# Side-chain swaps in a minibinder for chorismate synthase

Target, chorismate synthase from Bacillales (possibly a single domain): MFNFFKTDTEIKRDYYKMLYDNLKKILNDFENNMNEADAAYSSYTGSVPNLSNSKIPSNVFEPKREELNHKLKQYFDQEKQKRSDLVSAKNKAYEKYMHYKQLAIKEAEERAEKAKKEMKAFEERMEKLYGKR

Starting binder, 89 residues: DEELEELKKYISLPKSGKEKFSDRILSVIAQVLKIQYDALLGNGDDDDLEEFFEFLKSFHEKYGFTSEDFSSFIEDLEKEYKAVKKERS

A model of the two together, with the target as the first chain:
């Protein structure tokens, strides 16, 4: 019996399963890092002391401060897009895994049915040749 | 399998930058904090600087262990402030 070799379908099933598991772990780590950054940014904006305009001259420092705030927003937006791409890739890997899982089951059922038919035909041929009962 | 190879490219997507995202955000926050500190040195009084460094200590304790560069920035700023306090006393 040839039960130690995987079919091409079973090989694809297992590759997509491994890919899905890897992407799931990567996405979890990615989301944890984003949450750390978001917590730090939120703590900064919510807790930094409010200073009056008389102590921070707005005409000297405001353009640089606005530039840095714009950069922060840009970085968060870019990271959100990466997360969306990772989610889509993970979901597609799972869909392909399920597809090949179901196909592998169907192919195994077909092989079992073919083997049953061949055994029956062999038994009929042996009865015809030797007349055993 | 072309589709499998295409999806495998996403394994490296989080590492496409030089540093992890939280370190990058902390780096920009450090730049904003430096601007505020410089302004306080030129225009604020000692109470303003003390309030700023109380915030800085609290922020460092909560988030500093996530980034060595950020922790080093805070420590350097504290050293500078100690030197300024010593000069003014």
């Amino acid at each position: 019996m040839f039960n130690f070799f995987k079919t091409d379908t079973e090989i694809k099933r297992d590759y997509y399963k491994m890919l899905y598991d890897n992407l799931k772990k990567i996405l979890n780590d990615f989301e944890n890092n984003m949450n750390e950054a978001d917590a730090a940014y939120s703590s900064y904006t919510g807790s930094v002391p409010n200073l009056s305009n008389s102590k921070i001259p707005s005409n000297v420092f405001e353009p640089k401060r606005e530039e840095l705030n714009h950069k922060l927003k840009q970085y968060f937006d870019q990271e959100k897009q990466k997360r969306s791409d990772l989610v889509s890739a993970k979901n597609k890997a799972y869909e392909k895994y399920m597809h090949y899982k179901q196909l592998a089951i169907k192919e195994a059922e077909e092989r079992a049915e073919k083997a049953k038919k061949e055994m029956k035909a062999f038994e009929e041929r042996m009865e015809k040749l030797y007349g055993k009962r | 399998d072309e589709e499998l190879e295409e999806l495998k490219k996403y394994i490296s997507l989080p590492k496409s930058g030089k540093e992890k995202f939280s370190d990058r955000i902390l780096s920009v926050i450090a730049q904003v904090l430096k601007i505020q500190y410089d302004a306080l040195l030129g225009n604020g009084d000692d109470d303003d600087l003390e309030e700023f460094f109380e915030f800085l200590k609290s922020f460092h304790e909560k988030y500093g262990f996530t980034s060595e560069d950020f922790s080093s920035f805070i420590e350097d700023l504290e050293k500078e402030y100690k030197a300024v306090k010593k000069e003014r006393s």

The site is largely helical. Binder helix 1 lies against target Y16, L19 and A89. Helix 2 runs from target N33 past Y75 and L68 to F61 and the loop around I56, while helix 3 covers target A40 to P49. All structures and effects on binding are computed, not measured, and reflect how a structure prediction model rates each interface.

Swaps always refer to the binder. Each mutant is built on and compared with the working design, the best so far.

## 1. D1E, I11V, F21Y

This mutant is predicted to bind worse. On helix 1, E1 loses the hydrogen bond to target Y16, and V11 trades target L19 for L23. On helix 2, Y21 gives up target Y75 and the backbone hydrogen bond to N33. Any of these losses could contribute.

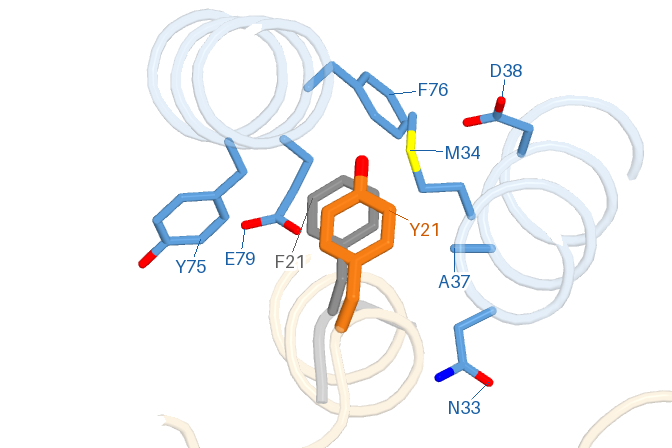
F21Y beside target N33, Y75 and F76, with the old side chain gray, the new one orange and target residues blue. These views use one predicted model apiece and draw its polar contacts as dashes; the description keeps to bonds found in a majority of the models.

## 2. N43W, D48Y, F59L

The modelled interface deteriorates, and the binder cannot be placed reliably. Binder N43 and D48 originally hold target K55 through a backbone hydrogen bond and a salt bridge, respectively, and tyrosine cannot supply that charge. Leucine also offers less surface than F59 to target A40, S43 and Y44.

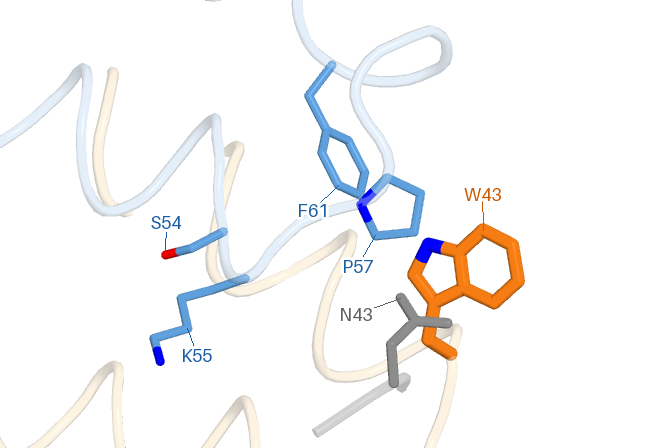
N43W near target K55, P57 and F61.

## 3. K8R, P14K, V28L

These swaps are predicted to be strongly deleterious, and the pose becomes uncertain. Binder K8 only grazes the target, but loop residue P14 rests on target I26, F30 and L86, an oily patch unlikely to suit lysine. Leucine may also crowd the space V28 fills between target L68, L72 and Y75.

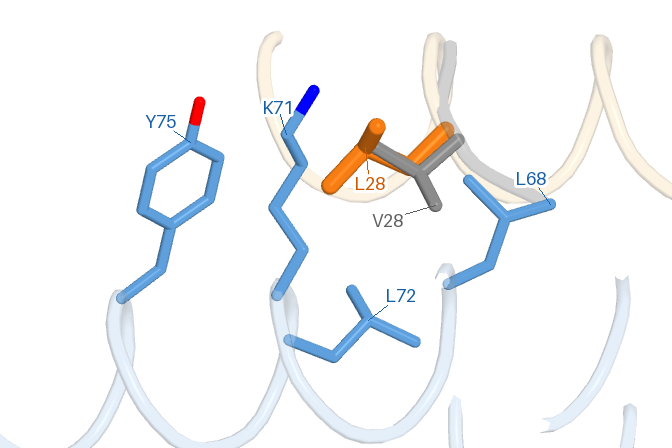
V28L among target L68, L72 and Y75.

## 4. E3F, L7M, F55I

Predicted binding is much worse, with no dependable pose. Phenylalanine cannot form the salt bridges of binder E3 with target K92 and K96. The other swaps reshape nonpolar contacts: L7 with target L19 and A89, and F55 with target Y44 and S47 to P49.

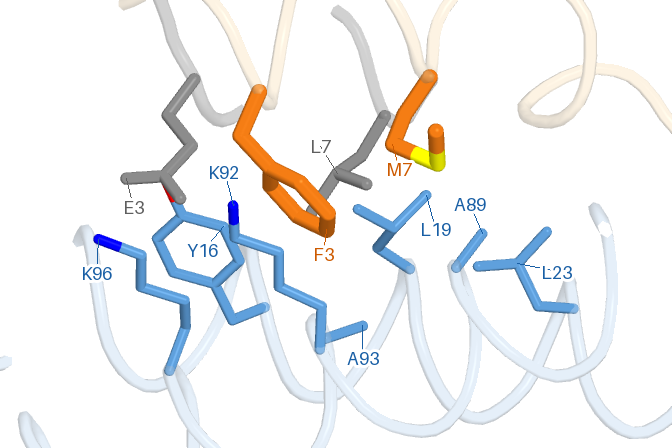
L7M and E3F near target L19, A89, K92 and K96.

## 5. E3D, K20Q, I35K

The modelled interface deteriorates sharply, leaving the new contacts unknown. Binder K20 formerly touches target N33. Aspartate keeps the charge of E3 but has less reach toward the target lysines, and K35 puts a positive charge where isoleucine meets target F61 and K64, possibly repelling the latter.

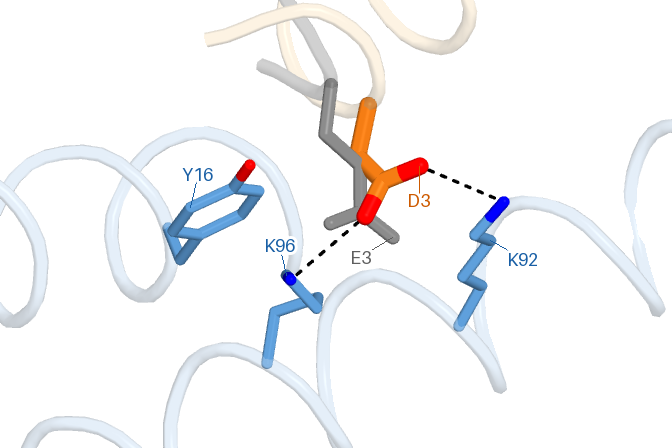
E3D near target K92 and K96.

## 6. E3D, Y10I, F21Y

The combination is predicted to be deleterious and gives no trustworthy pose. It removes the binder Y10 ring from target D85 and A89. E3D and F21Y have each appeared in a poorer mutant already, though never alone, so the cause stays unresolved.

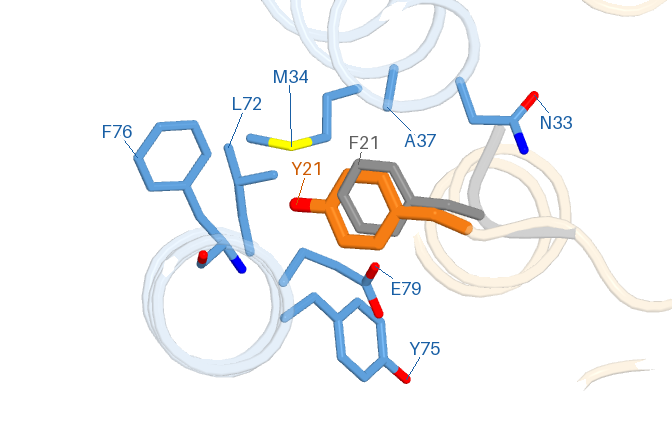
F21Y near target M34, Y75 and F76.

## 7. L26M, V28L, I29Y

This mutant is predicted to bind far worse, and its placement is unreliable. Binder L26 hardly reaches target A40, whereas V28 sits against target L72 and its neighbours and I29 against Y44. Enlarging both could overfill the contact face of helix 2.

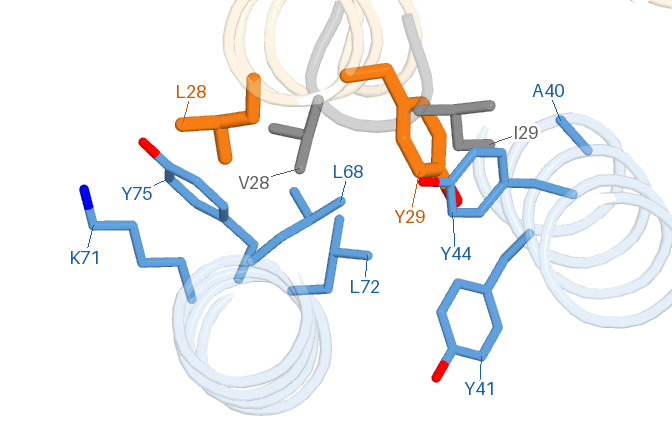
V28L and I29Y near target Y44, L68, L72 and Y75.

## 8. L7A, I35F, F55M

Predicted binding worsens. Binder F35 retains target F61 and K64, but A7 loses the leucine's hold on target L19, A89, K92 and A93. M55 keeps S47 while releasing target Y44, V48 and P49. Lost nonpolar contact plausibly outweighs the new contacts of binder S22 and L26.

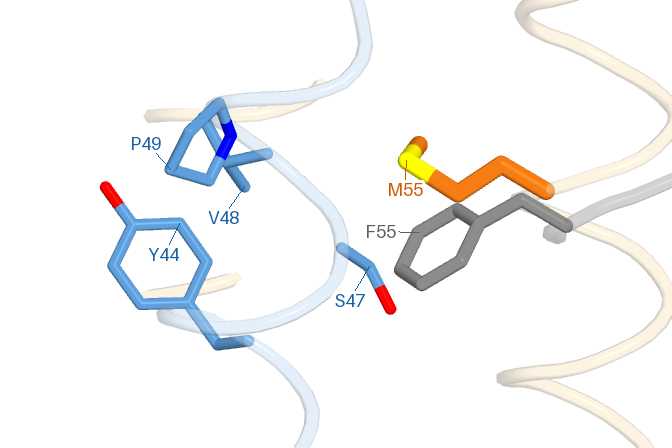
F55M beside target Y44, S47, V48 and P49.

## 9. I35V, A39E, F59Y

The modelled interface improves, and this mutant becomes the working design. Binder V35 still meets target F61 and K64. Where A39 touched target I56, the longer, acidic E39 lies against F61 and forms a salt bridge with R65. Y59 preserves the ring contacts and adds a hydrogen bond to the target A40 backbone. These polar additions may explain the gain, although neither is isolated.

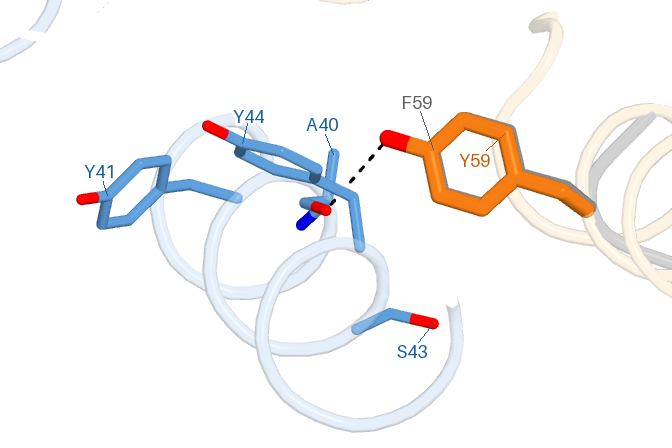
F59Y beside target A40, S43 and Y44.

## 10. L7V, L13M, K20V

A strongly deleterious effect is predicted, with no reliable pose. Valine, like alanine earlier, may fall short of the target surface that binder L7 covers around L19 and A89. The other swaps alter residues touching target K82 and L86 (binder L13) and N33 (binder K20).

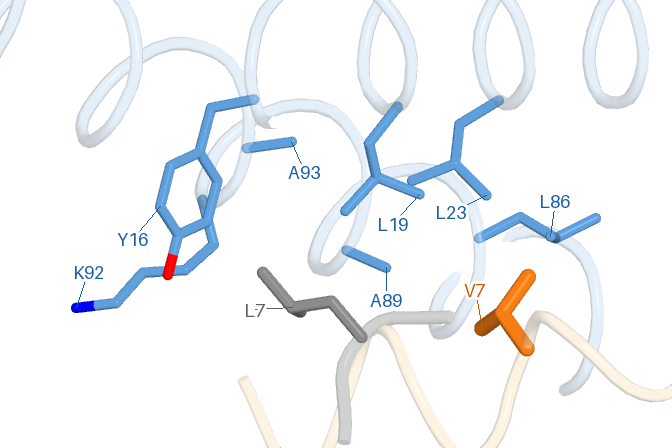
L7V, laid onto the working design's pose, near target L19, A89 and A93.

## 11. L13A, F21I, F65M

The mutant is predicted to bind much worse. Binder A13 no longer reaches target K82 or L86, and neighbouring P14 loses target I26 and F30. I21 gives up target Y75 and F76, suggesting that its shape fits this aromatic patch poorly. Binder position 65 makes no steady target contact before or after.

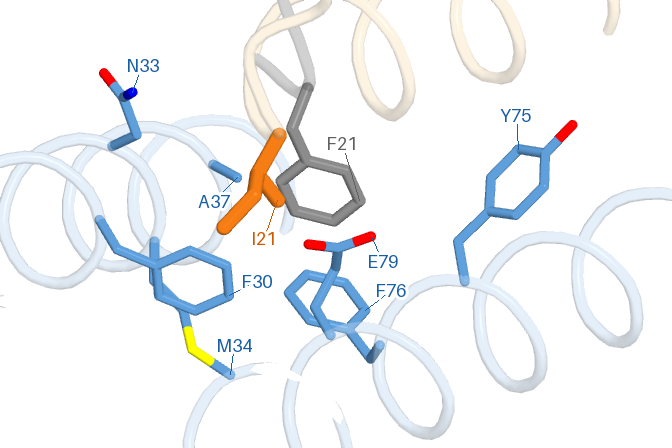
F21I near target A37, Y75 and F76.

## 12. E3Q, R24K, F55M

The modelled interface deteriorates markedly. Uncharged binder Q3 replaces the salt bridges to target K92 and K96 with a hydrogen bond to K96. K24 keeps the arginine's contact with target Y75. M55 again loses target Y44, hinting that the phenylalanine ring matters there.

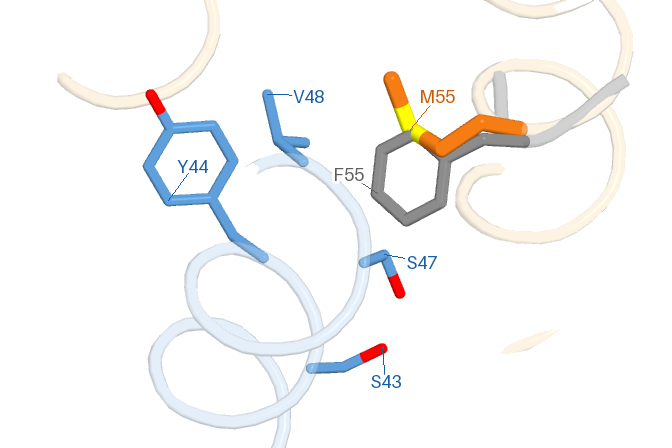
F55M near target Y44, S47 and V48.

## 13. E3S, F21Y, D38E

Together these are predicted to be highly deleterious. Binder S3, short and uncharged, only brushes target Y16 and K96 and forms no salt bridge. Y21 once more loses target Y75, and E38 drops the aspartate's contact with target F61.

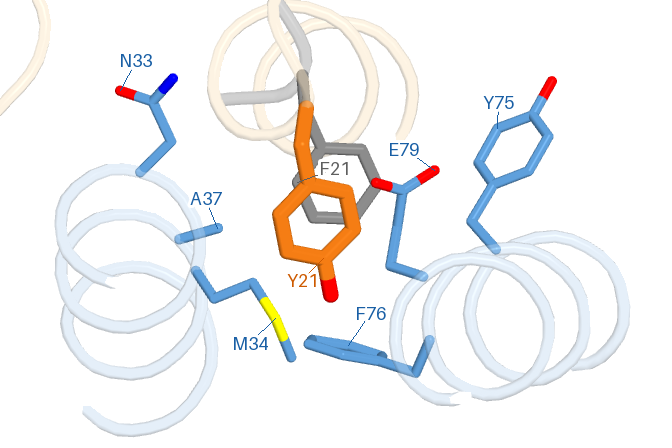
F21Y beside target N33, Y75 and F76.

## 14. E3Q, I25Y, Q36G

Predicted binding falls steeply, and no pose is convincing. Besides removing the binder E3 charge, the mutant puts a large ring where I25 fits among target A37, L72, Y75 and F76. Glycine removes the Q36 contact with target L51 and may loosen helix 2.

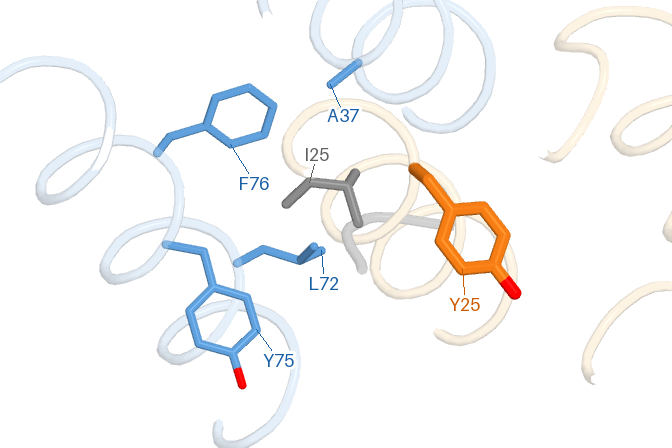
I25Y, laid onto the working design's pose, among target A37, L72, Y75 and F76.

## 15. K8L, S22P, Q31E

These swaps are predicted to be neutral and are not carried forward. Binder L8 gains target Y15, and E31 adds a salt bridge to target K71 while keeping L68. P22 stays against target E36 and A37 but loses the serine's hydrogen bonds to N33. Gains and losses may cancel, or each may matter little.

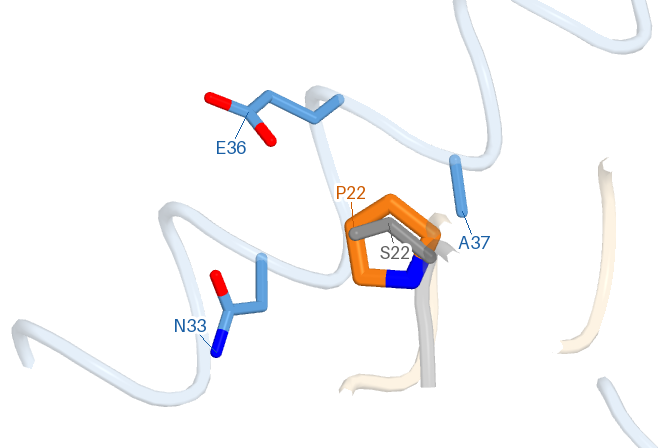
S22P beside target N33, E36 and A37.

## 16. S22I, V32L, N43Y

This mutant is predicted to bind better and becomes the working design. Binder L32 keeps target Y44 and L68 and extends to R65. Where N43 had come to only skim target I56, the Y43 ring covers I56, P57 and F61. I22 retains target E36 and A37, but the hydrogen bonds to N33 disappear. Broader packing probably outweighs that loss, though no single swap can be credited.

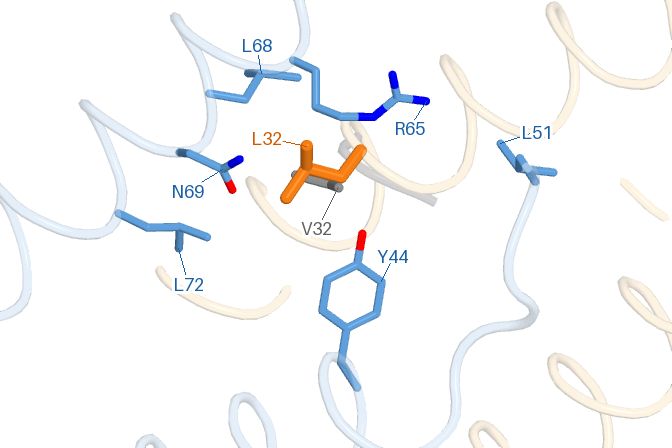
V32L among target Y44, R65 and L68.

## 17. E19S, V28T, D38E

The modelled interface deteriorates. Binder positions 19 and 38 make little or no target contact before or after. T28 keeps target L68 and L72 but loses K71 and Y75. Threonine is close to valine in size, so its polar hydroxyl in this largely nonpolar spot is a plausible cause.

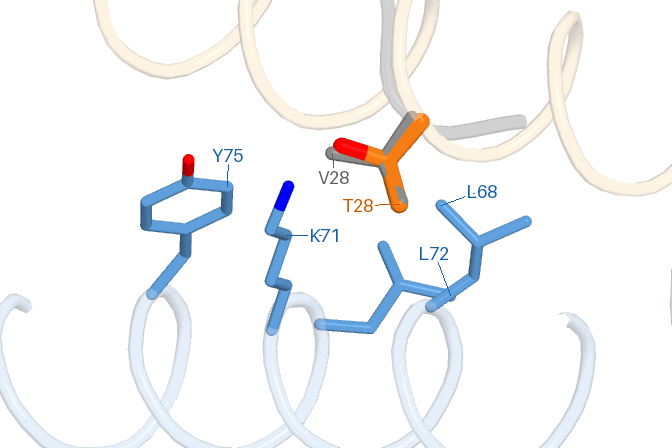
V28T among target L68, K71, L72 and Y75.

## 18. E2F, K15E, F21L

The predicted effect is neutral, and the working design stands. Binder positions 2 and 15 have no steady target contact either way. L21 keeps target A37, Y75, F76 and E79 and adds M34, while binder R24 gains a salt bridge to E79. Unlike tyrosine or isoleucine, leucine preserves the Y75 contact, which may explain its tolerance.

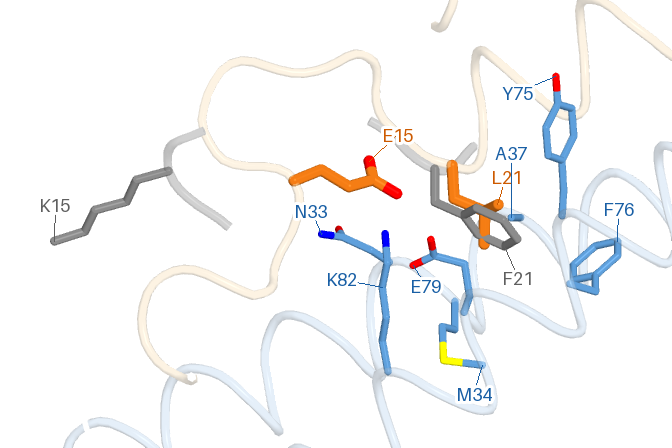
F21L and K15E near target M34, Y75, F76 and K82.

## The resulting design

The best design is mutant 16, carrying S22I, V32L, I35V, A39E, N43Y and F59Y. Its interface is confidently modelled, and it is predicted to bind far better than the start.

Final sequence: DEELEELKKYISLPKSGKEKFIDRILSVIAQLLKVQYDELLGYGDDDDLEEFFEFLKSYHEKYGFTSEDFSSFIEDLEKEYKAVKKERS

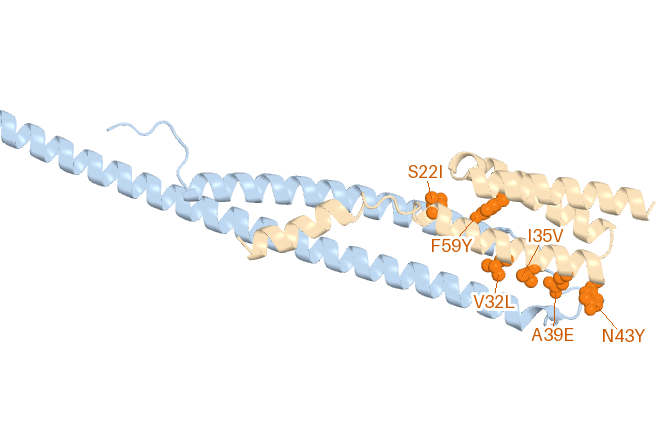
The final complex, with the target pale blue, the binder pale orange and side chains that differ from the start as orange spheres.

## What this target wants

Because swaps come in groups, preferences at single positions are inferences. The predictions favor a nonpolar face on binder helix 2: phenylalanine or leucine at 21 against target Y75 and F76, compact branched residues at 25, 28, 29 and 35, and leucine at 32 reaching target R65. Toward the helix end, they favor E39 paired with target R65 and Y43 covering target I56, P57 and F61. The hydrogen bonds to target N33 appear dispensable.

On the flanking helices, the favored binder residues are E3 by target K96, L7 against target L19 and A89, F55 against target Y44, and Y59 bonded to the target A40 backbone.

The predictions disfavor shortening or neutralizing binder E3, shrinking L7, and removing the F55 ring. Tyrosine or isoleucine at 21, added bulk at 25, 28 or 29, threonine at 28, and lysine at 14 or 35 also appear only in mutants predicted to bind worse.